# Mutating a minibinder against an isochorismatase-like protein

The target is an isochorismatase-like domain-containing protein from Hyphomicrobiales: MTETMDLIRPRKPLRRLVLEARGRPIAIDAARAALVVVDMQNDFLSPDGWFAARGIDDAWAKPLCPVIERMTALARREGLPVIWVNWGTRPDLMEIHPSHRRKARPSIGDPGYDARMKNGRGPVLERGGWGAAIVPELTVVDTDIHVEKHRYTGFFDNELDSVLRNLDVTTLLVAGINLDRCVLATVMDACHAGYDAVLLADATGTHAPVFCADAALLLIEQVFGFVSTSAALEAAFAAAEPA

The starting binder has 94 residues: MSRRERNEELAEEVLRELERMSRTDEEKARKIIKLLIVQMRNYKRVALGFVDVKAYIRILISSVDWYMRKERLSESDRRVLEEVKRALEEYLRR

A model of the two together, with the target as the first chain:
Amino acid sequence: MTETMDLIRPRKPLRRLVLEARGRPIAIDAARAALVVVDMQNDFLSPDGWFAARGIDDAWAKPLCPVIERMTALARREGLPVIWVNWGTRPDLMEIHPSHRRKARPSIGDPGYDARMKNGRGPVLERGGWGAAIVPELTVVDTDIHVEKHRYTGFFDNELDSVLRNLDVTTLLVAGINLDRCVLATVMDACHAGYDAVLLADATGTHAPVFCADAALLLIEQVFGFVSTSAALEAAFAAAEPA
Amino acid sequence: MSRRERNEELAEEVLRELERMSRTDEEKARKIIKLLIVQMRNYKRVALGFVDVKAYIRILISSVDWYMRKERLSESDRRVLEEVKRALEEYLRR
């Protein structure tokens, strides 16, 4: 007898979830959704980190931590993958565009990608280093998935697309920073790759001027994805549960 | 009055109360209350039109609990934050 190799992948039953969003409510399949958390790293949020060394305080980002913590707990409880998408640079910086090393230093005294942080914190966003590590304020568990990125977008030259396809994910619930930079770029590329990106707008932020945040929200709402909130997502799950 | 207008009025009441409570002499509690104000102002910017304000007040209460777990707080700082939590809970009952 010839043994048959089964190429049929098991699929979870459909889980229709209706959540409030800008414009009108949207329906997603929660069985094919993942929470994607972008760049919640020490070099961006810590007073010992890279942004602080550039004179950018943490007041814009610190309030995101309890919201994102609540969302990662919700996602795990509901069986959604939690995917952390984070910078991790090579020690030799060979993957960082040479002009962008310079661009990261808007003034001659400012630390760029090639800088080392004080207090033994080490190189900026280095793979495996403290600066690249997720902030200790957020809980990370063994079942969480980690994708290292080397560009502003989460989709270029890394494993994110392969991970999402192997998880049978079609909807991204997106949180993290910066709304008008890495988050926006990731949402745009998710759109181009055929995913539906749903921004959790109260779980994102930027230190850029308010008009940058407003522009990113408008572009996501009108073109590249959908704008919802952590509160809307939580309410949608609560409403879907049996009485 | 419309649902949006009621949500806006309640959001403004919560913000006024948080601003009043932010005048505490307890440094860590003051800093945390200012972060709650940032969080509530963001709700007004991004969610007021389609998320019930009471749902977001529950999120603020959860955030207070989170800060109390994560921060090293004096007894007096904790007492202030417990007062903040009680004030927020009162708005849920209205």

The binder's second and third helices and their connecting loop face the target's Lys62–Arg70 helix, Asp214 and the segments around Arg22, Glu137, Asp202 and Thr229. All structures and binding effects here are inferred by computation, not observed. Each step mutates the incumbent, the best binder so far.

## Step 1

Problem: Binder Trp66, in helix 3, rests against target Cys65, Pro66, Glu69 and Glu137. What does p.Trp66Leu do?

Solution: Computed binding goes down, and the incumbent stays. Leucine loses target Cys65 and Glu137, probably being too small to span this surface.

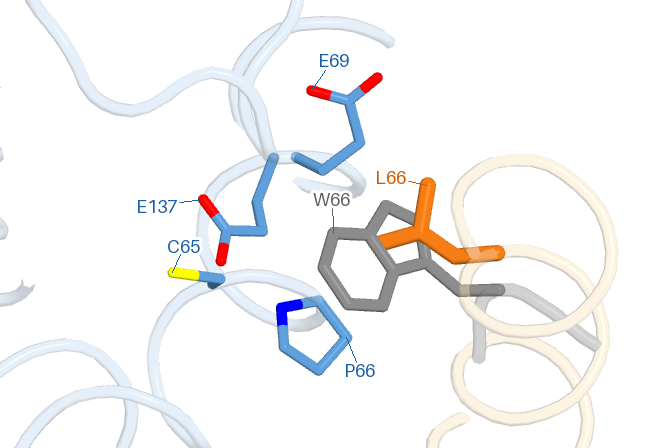
Binder p.Trp66Leu by target Cys65, Pro66, Glu69 and Glu137, with the old side chain gray, the new orange and target residues blue. In every panel, a dashed line is a polar contact in that particular model; a bond that most other predictions lack is treated as absent in the text.

## Step 2

Problem: Binder Ala47 grazes target Thr229, and binder Tyr67 leans on target Pro66. What follows from p.Ala47Ile with p.Tyr67Arg?

Solution: The pair is predicted to destabilize the complex severely and is dropped. No reliable placement emerges, leaving the cause unresolved.

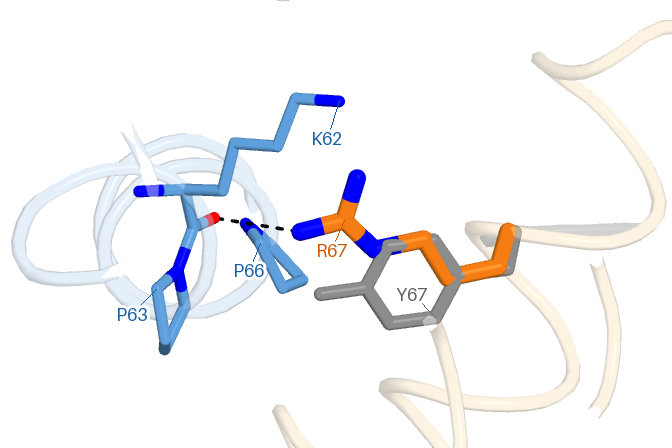
Binder p.Tyr67Arg near target Lys62, Pro63 and Pro66.

## Step 3

Problem: Binder Val46, in helix 2, contacts target Ala201 and Asp202. How does p.Val46Thr fare?

Solution: Computed binding hardly moves, so valine stays. Similarly shaped threonine keeps target Ala201, loses Asp202 and makes a backbone hydrogen bond with Arg22, apparently an even trade.

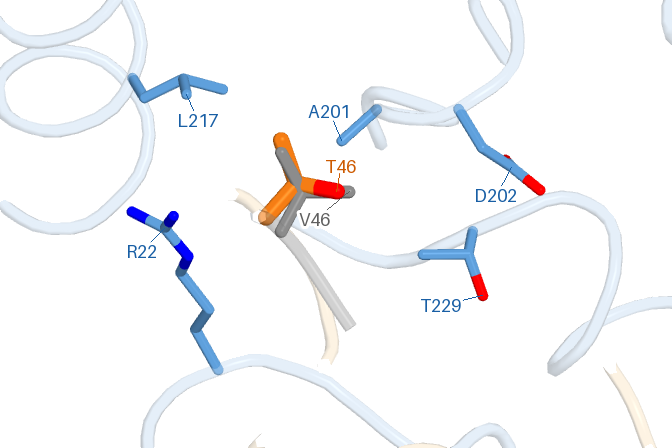
Binder p.Val46Thr near target Arg22, Ala201 and Asp202.

## Step 4

Problem: Binder Ser62, in helix 3, hydrogen-bonds to target Arg70. What does p.Ser62Asp do?

Solution: It is predicted to improve binding and joins the incumbent. Aspartate forms a salt bridge with that arginine, so complementary charge is the likely reason.

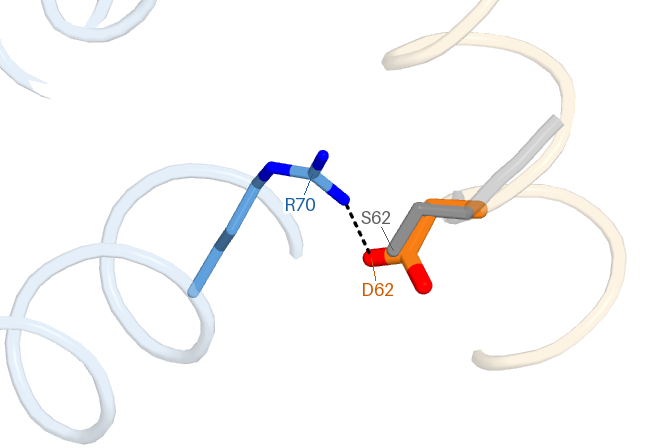
Binder p.Ser62Asp beside target Arg70.

## Step 5

Problem: In helix 2, binder Val38 touches target Pro63, while binder Gln39 and Asn42 skim the target near Val67 and Asp202, respectively. What about p.Val38Ile, p.Gln39Leu and p.Asn42Ile together?

Solution: Computed binding goes down sharply, and all are discarded. The new side chains meet target Ala59 and Pro63, Val67, and Asp202, respectively, but binder Glu71 loses its salt bridge and binder Ile59 leaves target Arg70. The hydrophobic trio may shift the fit.

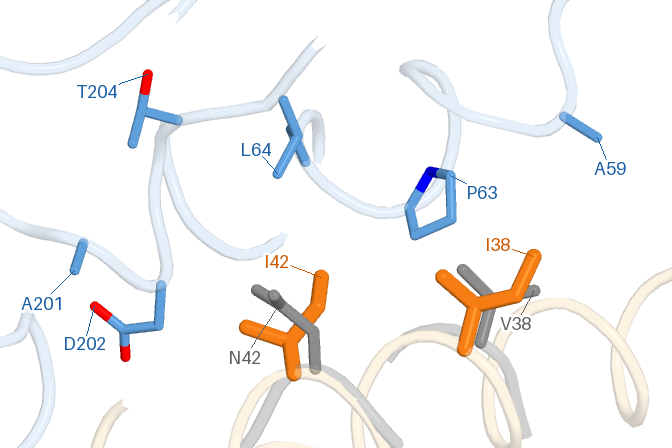
Binder p.Asn42Ile and p.Val38Ile near target Ala59, Pro63 and Asp202.

## Step 6

Problem: Binder Ala47 brushes target Thr229, binder Tyr67 contacts target Pro66, and binder Glu71 pairs with target Lys62. How do p.Ala47Met, p.Tyr67Ile and p.Glu71Gln fare?

Solution: They are predicted to impair binding greatly and are dropped. The binder's position becomes uncertain. As in step 2, crowding at 47 or losing the ring at 67 could be responsible.

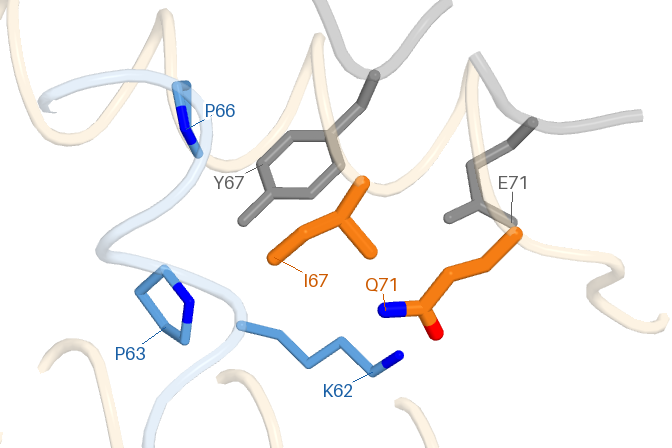
Binder p.Tyr67Ile and p.Glu71Gln near target Lys62, Pro63 and Pro66.

## Step 7

Problem: Binder Asn42 skims target Asp202, binder Ile59 touches target Arg70 and Ala231, and binder Lys70 grazes target Pro136 and Glu137. What follows from p.Asn42Ala, p.Ile59Met and p.Lys70Arg?

Solution: The set is predicted to diminish binding, so the incumbent stands. Alanine has no lasting contact, methionine adds target Val67, and arginine lies against target Glu137. These contacts single out no cause.

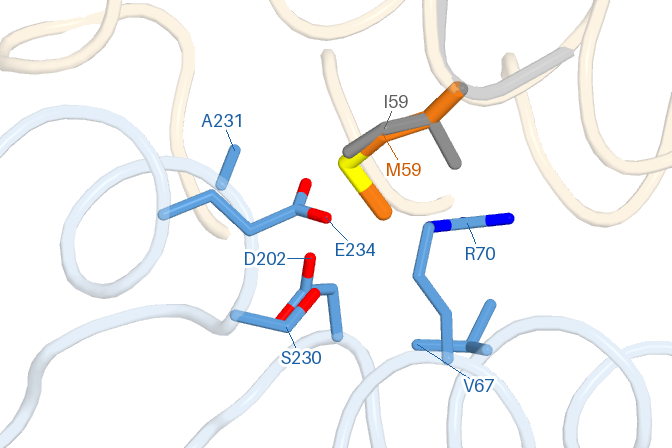
Binder p.Ile59Met near target Val67, Arg70 and Ala231.

## Step 8

Problem: Binder Trp66 still covers target Cys65, Pro66, Glu69 and Glu137. What does p.Trp66Tyr do?

Solution: Computed binding goes down, and tryptophan stays. Tyrosine hydrogen-bonds to the backbone of target Glu137 and retains the other contacts, but perhaps that cannot repay its smaller ring surface.

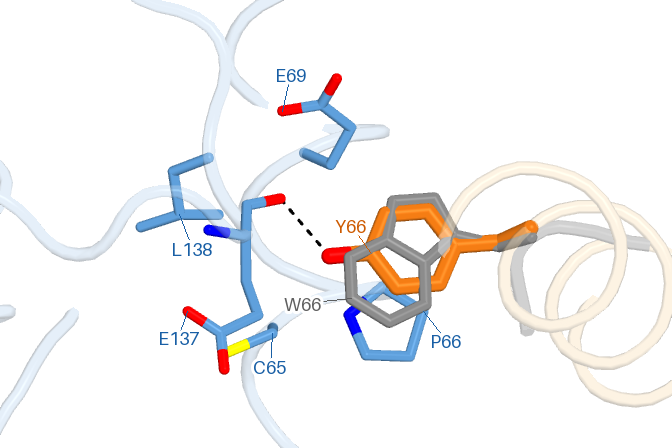
Binder p.Trp66Tyr by target Cys65, Pro66, Glu69 and Glu137.

## Step 9

Problem: Binder Arg45, in helix 2, pairs with target Asp214; the binder's loop residue Val51 brushes target Thr229; and binder Trp66 is as before. What about p.Arg45Phe, p.Val51Ser and p.Trp66Tyr?

Solution: Together they are predicted to stabilize the complex, giving a new incumbent. Phenylalanine covers target Val210, Ala213, Asp214 and Leu217, serine hydrogen-bonds to target Thr229, and tyrosine repeats its backbone bond. Since tyrosine alone fared worse, the gain probably involves the other mutations.

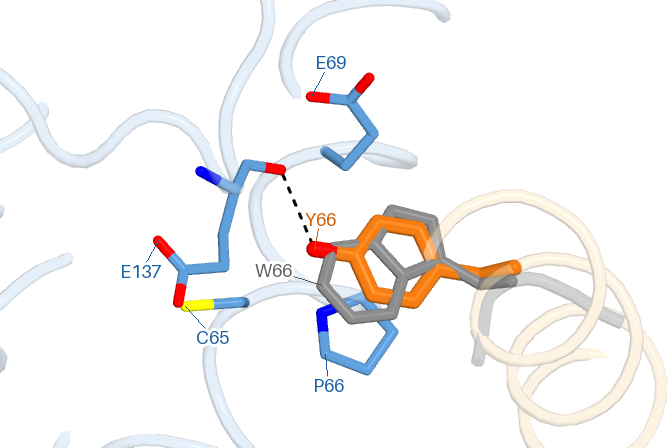
Binder p.Trp66Tyr by target Cys65, Pro66, Glu69 and Glu137.

## Step 10

Problem: Binder Phe45 lies across target Val210, Ala213, Asp214 and Leu217. How does p.Phe45Leu fare?

Solution: Predicted binding is essentially unchanged, and phenylalanine stays. Leucine makes only glancing contacts, while binder Val46 reaches target Leu217 and may compensate. The ring seems dispensable.

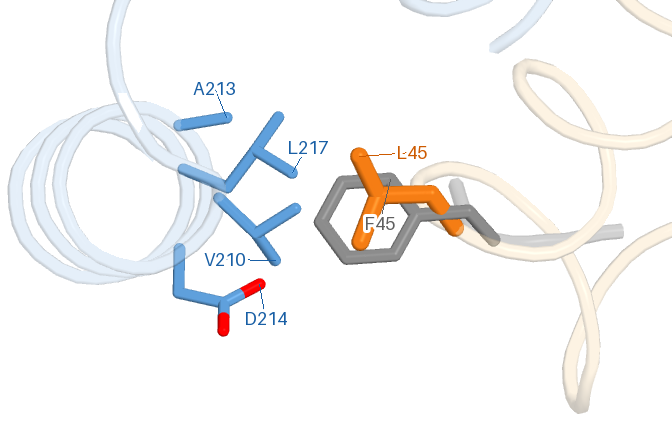
Binder p.Phe45Leu near target Val210, Ala213, Asp214 and Leu217.

## Step 11

Problem: Binder Glu71, just past helix 3, forms a salt bridge with target Lys62. What does p.Glu71Ala do?

Solution: Computed binding holds level, and glutamate stays. The bridge disappears, while another appears between binder Arg3 and target Glu20. Either the original contributes little or the new one offsets its loss.

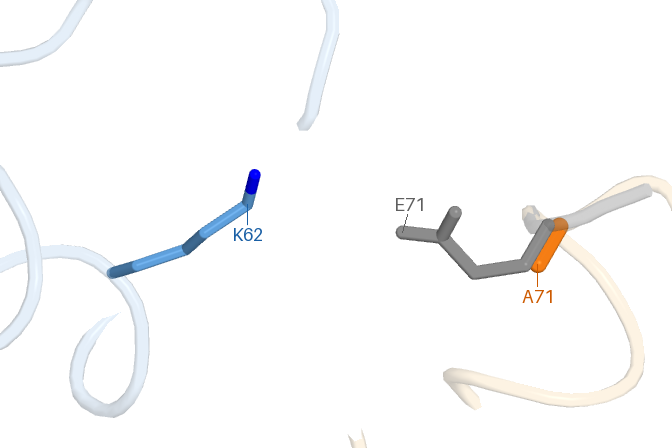
Binder p.Glu71Ala near target Lys62.

## Step 12

Problem: Binder Tyr56, in helix 3, touches target Asp202 and Ala231. What follows from p.Tyr56Phe?

Solution: The predicted effect is neutral, so tyrosine remains. Phenylalanine keeps both contacts, suggesting that the hydroxyl matters little.

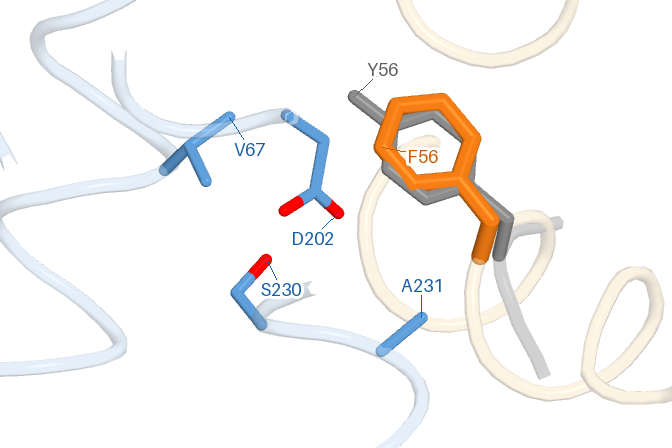
Binder p.Tyr56Phe near target Asp202 and Ala231.

## Step 13

Problem: Binder Gln39 rests on target Val67, and binder Ser51 hydrogen-bonds to target Thr229. What about p.Gln39Leu with p.Ser51Val?

Solution: The pair is predicted to destabilize the complex strongly and is discarded. Leucine moves to target Pro63, valine touches target Thr229 without hydrogen bonding, and binder Val46 loses its backbone bond with target Arg22. Lost polar contacts may contribute, though leucine at 39 also features in step 5's decline.

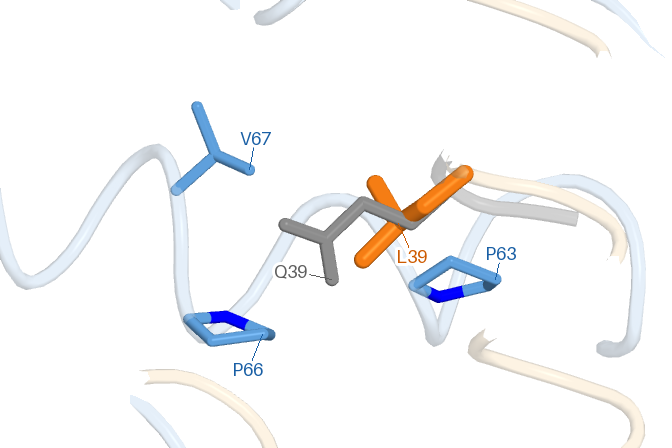
Binder p.Gln39Leu near target Pro63, Pro66 and Val67.

## Step 14

Problem: The binder's loop residue Phe50 nestles among target Glu20, Ala21, Arg22, Ser228 and Thr229, while binder Ser63 touches target Pro66. How do p.Phe50Asn and p.Ser63Gln fare?

Solution: Computed binding goes down steeply, and neither is kept. No dependable arrangement is found. Losing a well-surrounded ring is a plausible cause, but glutamine might also crowd the proline.

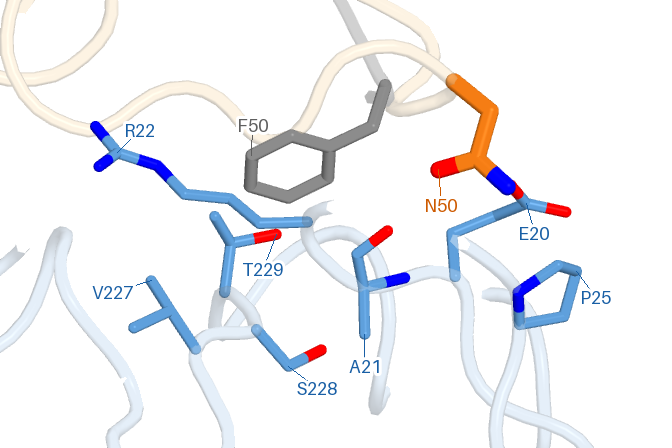
Binder p.Phe50Asn, overlaid on the earlier design's pose, near target Glu20, Arg22, Ser228 and Thr229.

## Step 15

Problem: Binder Phe45 covers the target's Val210–Leu217 patch, and binder Ile59 touches target Arg70, Ser230 and Ala231. What do p.Phe45Arg and p.Ile59Val do?

Solution: They are predicted to boost binding, and both enter the incumbent. Arginine restores the salt bridge to target Asp214, and valine keeps target Ala231. Charge pairing, an easier fit at 59, or both may help.

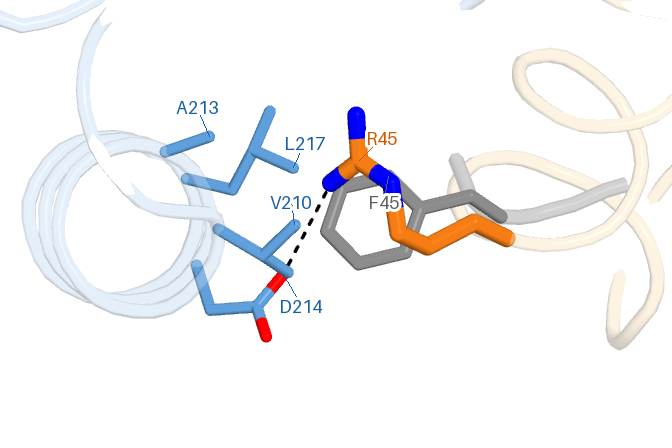
Binder p.Phe45Arg near target Val210, Ala213, Asp214 and Leu217.

## Step 16

Problem: Binder Asp62 pairs with target Arg70, and binder Tyr66 contacts target Cys65, Pro66, Glu69 and Glu137. What follows from p.Asp62Gly with p.Tyr66Lys?

Solution: A large drop in computed binding leaves the incumbent in place. Glycine forfeits the salt bridge and may loosen the helix. Lysine keeps the backbone bond to target Glu137 but loses Cys65. Both mutations could contribute.

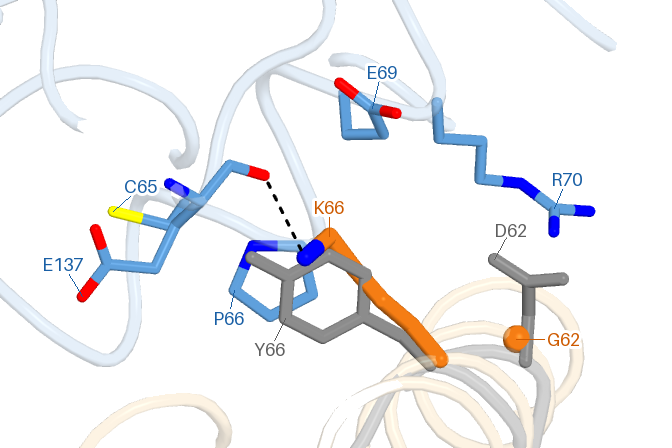
Binder p.Tyr66Lys and p.Asp62Gly near target Cys65, Pro66, Arg70 and Glu137.

## Step 17

Problem: Binder Leu35, in helix 2, lies against target Lys62 and Pro63, and binder Tyr56 against target Asp202. What about p.Leu35Asn with p.Tyr56Thr?

Solution: The pair is predicted to impair binding and is dropped. Asparagine keeps only target Pro63, and threonine falls out of steady contact. New hydrogen bonds from binder Gln39 and Asn42 apparently cannot offset the lost packing.

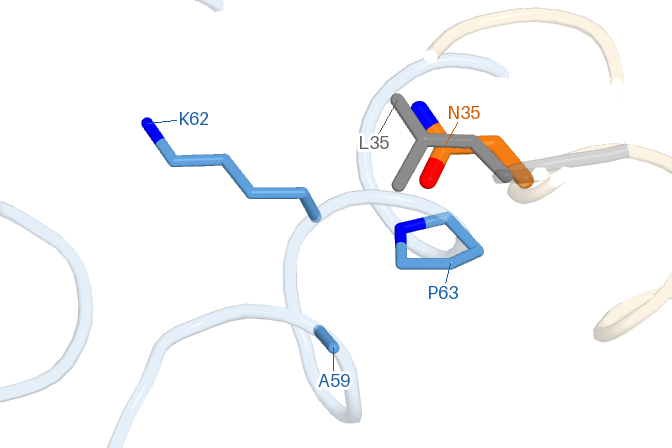
Binder p.Leu35Asn near target Ala59, Lys62 and Pro63.

## Step 18

Problem: Binder Asn42 skims target Ala201, Asp202 and Thr204, while binder Lys70 grazes target Glu69, Pro136, Glu137 and Thr139. How do p.Asn42His and p.Lys70Arg fare?

Solution: Computed binding goes up, and both are kept. Histidine hydrogen-bonds to the backbone of target Ala201 and Thr204. Arginine forms a salt bridge with target Glu69 and hydrogen-bonds to Thr139 and the Pro136 backbone. Firmer polar contacts probably explain the gain, though arginine also appears in step 7's losing set and earns no separate credit.

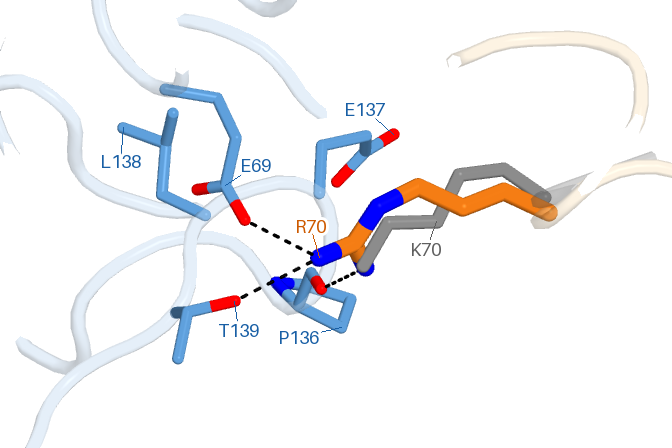
Binder p.Lys70Arg near target Glu69, Pro136, Glu137 and Thr139.

## What the target wants

The best design overall is: MSRRERNEELAEEVLRELERMSRTDEEKARKIIKLLIVQMRHYKRVALGFSDVKAYIRVLIDSVDYYMRRERLSESDRRVLEEVKRALEEYLRR

It carries p.Asn42His, p.Val51Ser, p.Ile59Val, p.Ser62Asp, p.Trp66Tyr and p.Lys70Arg. Its interface is confidently modelled, and its predicted binding is far better than at the start.

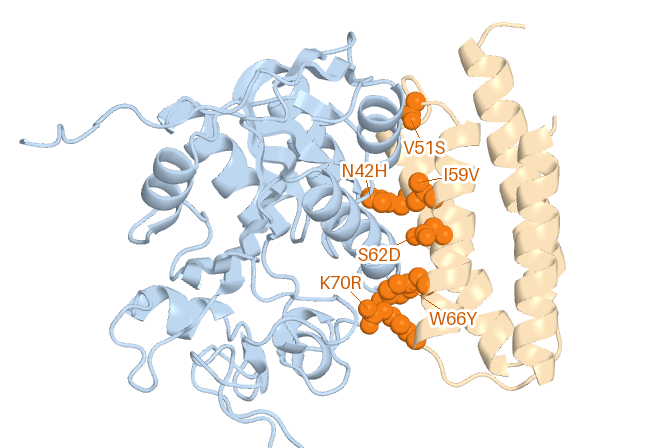
The final complex, with the target pale blue, the binder pale orange and side chains that differ from the start as orange spheres.

The predictions favor aspartate at binder position 62, facing target Arg70, the only gain traced to a single mutation. In combination, they favor binder Arg45 opposite target Asp214, binder Arg70 opposite target Glu69, hydrogen-bonding side chains at binder 42 and 51, and a compact valine at 59.

For packing, they favor an aromatic at binder 66 over target Pro66, with tryptophan ahead of tyrosine when compared alone. They also support retaining binder Leu35, Phe50, Tyr67 and a ring at 56, although the losses there come from combined mutations. Threonine at binder 46 and alanine at 71 appear tolerated.

The predictions argue against leucine at binder 66 and, from combined mutations only, against leucine at 39, bulk at 47, glycine at 62 and glutamine at 63.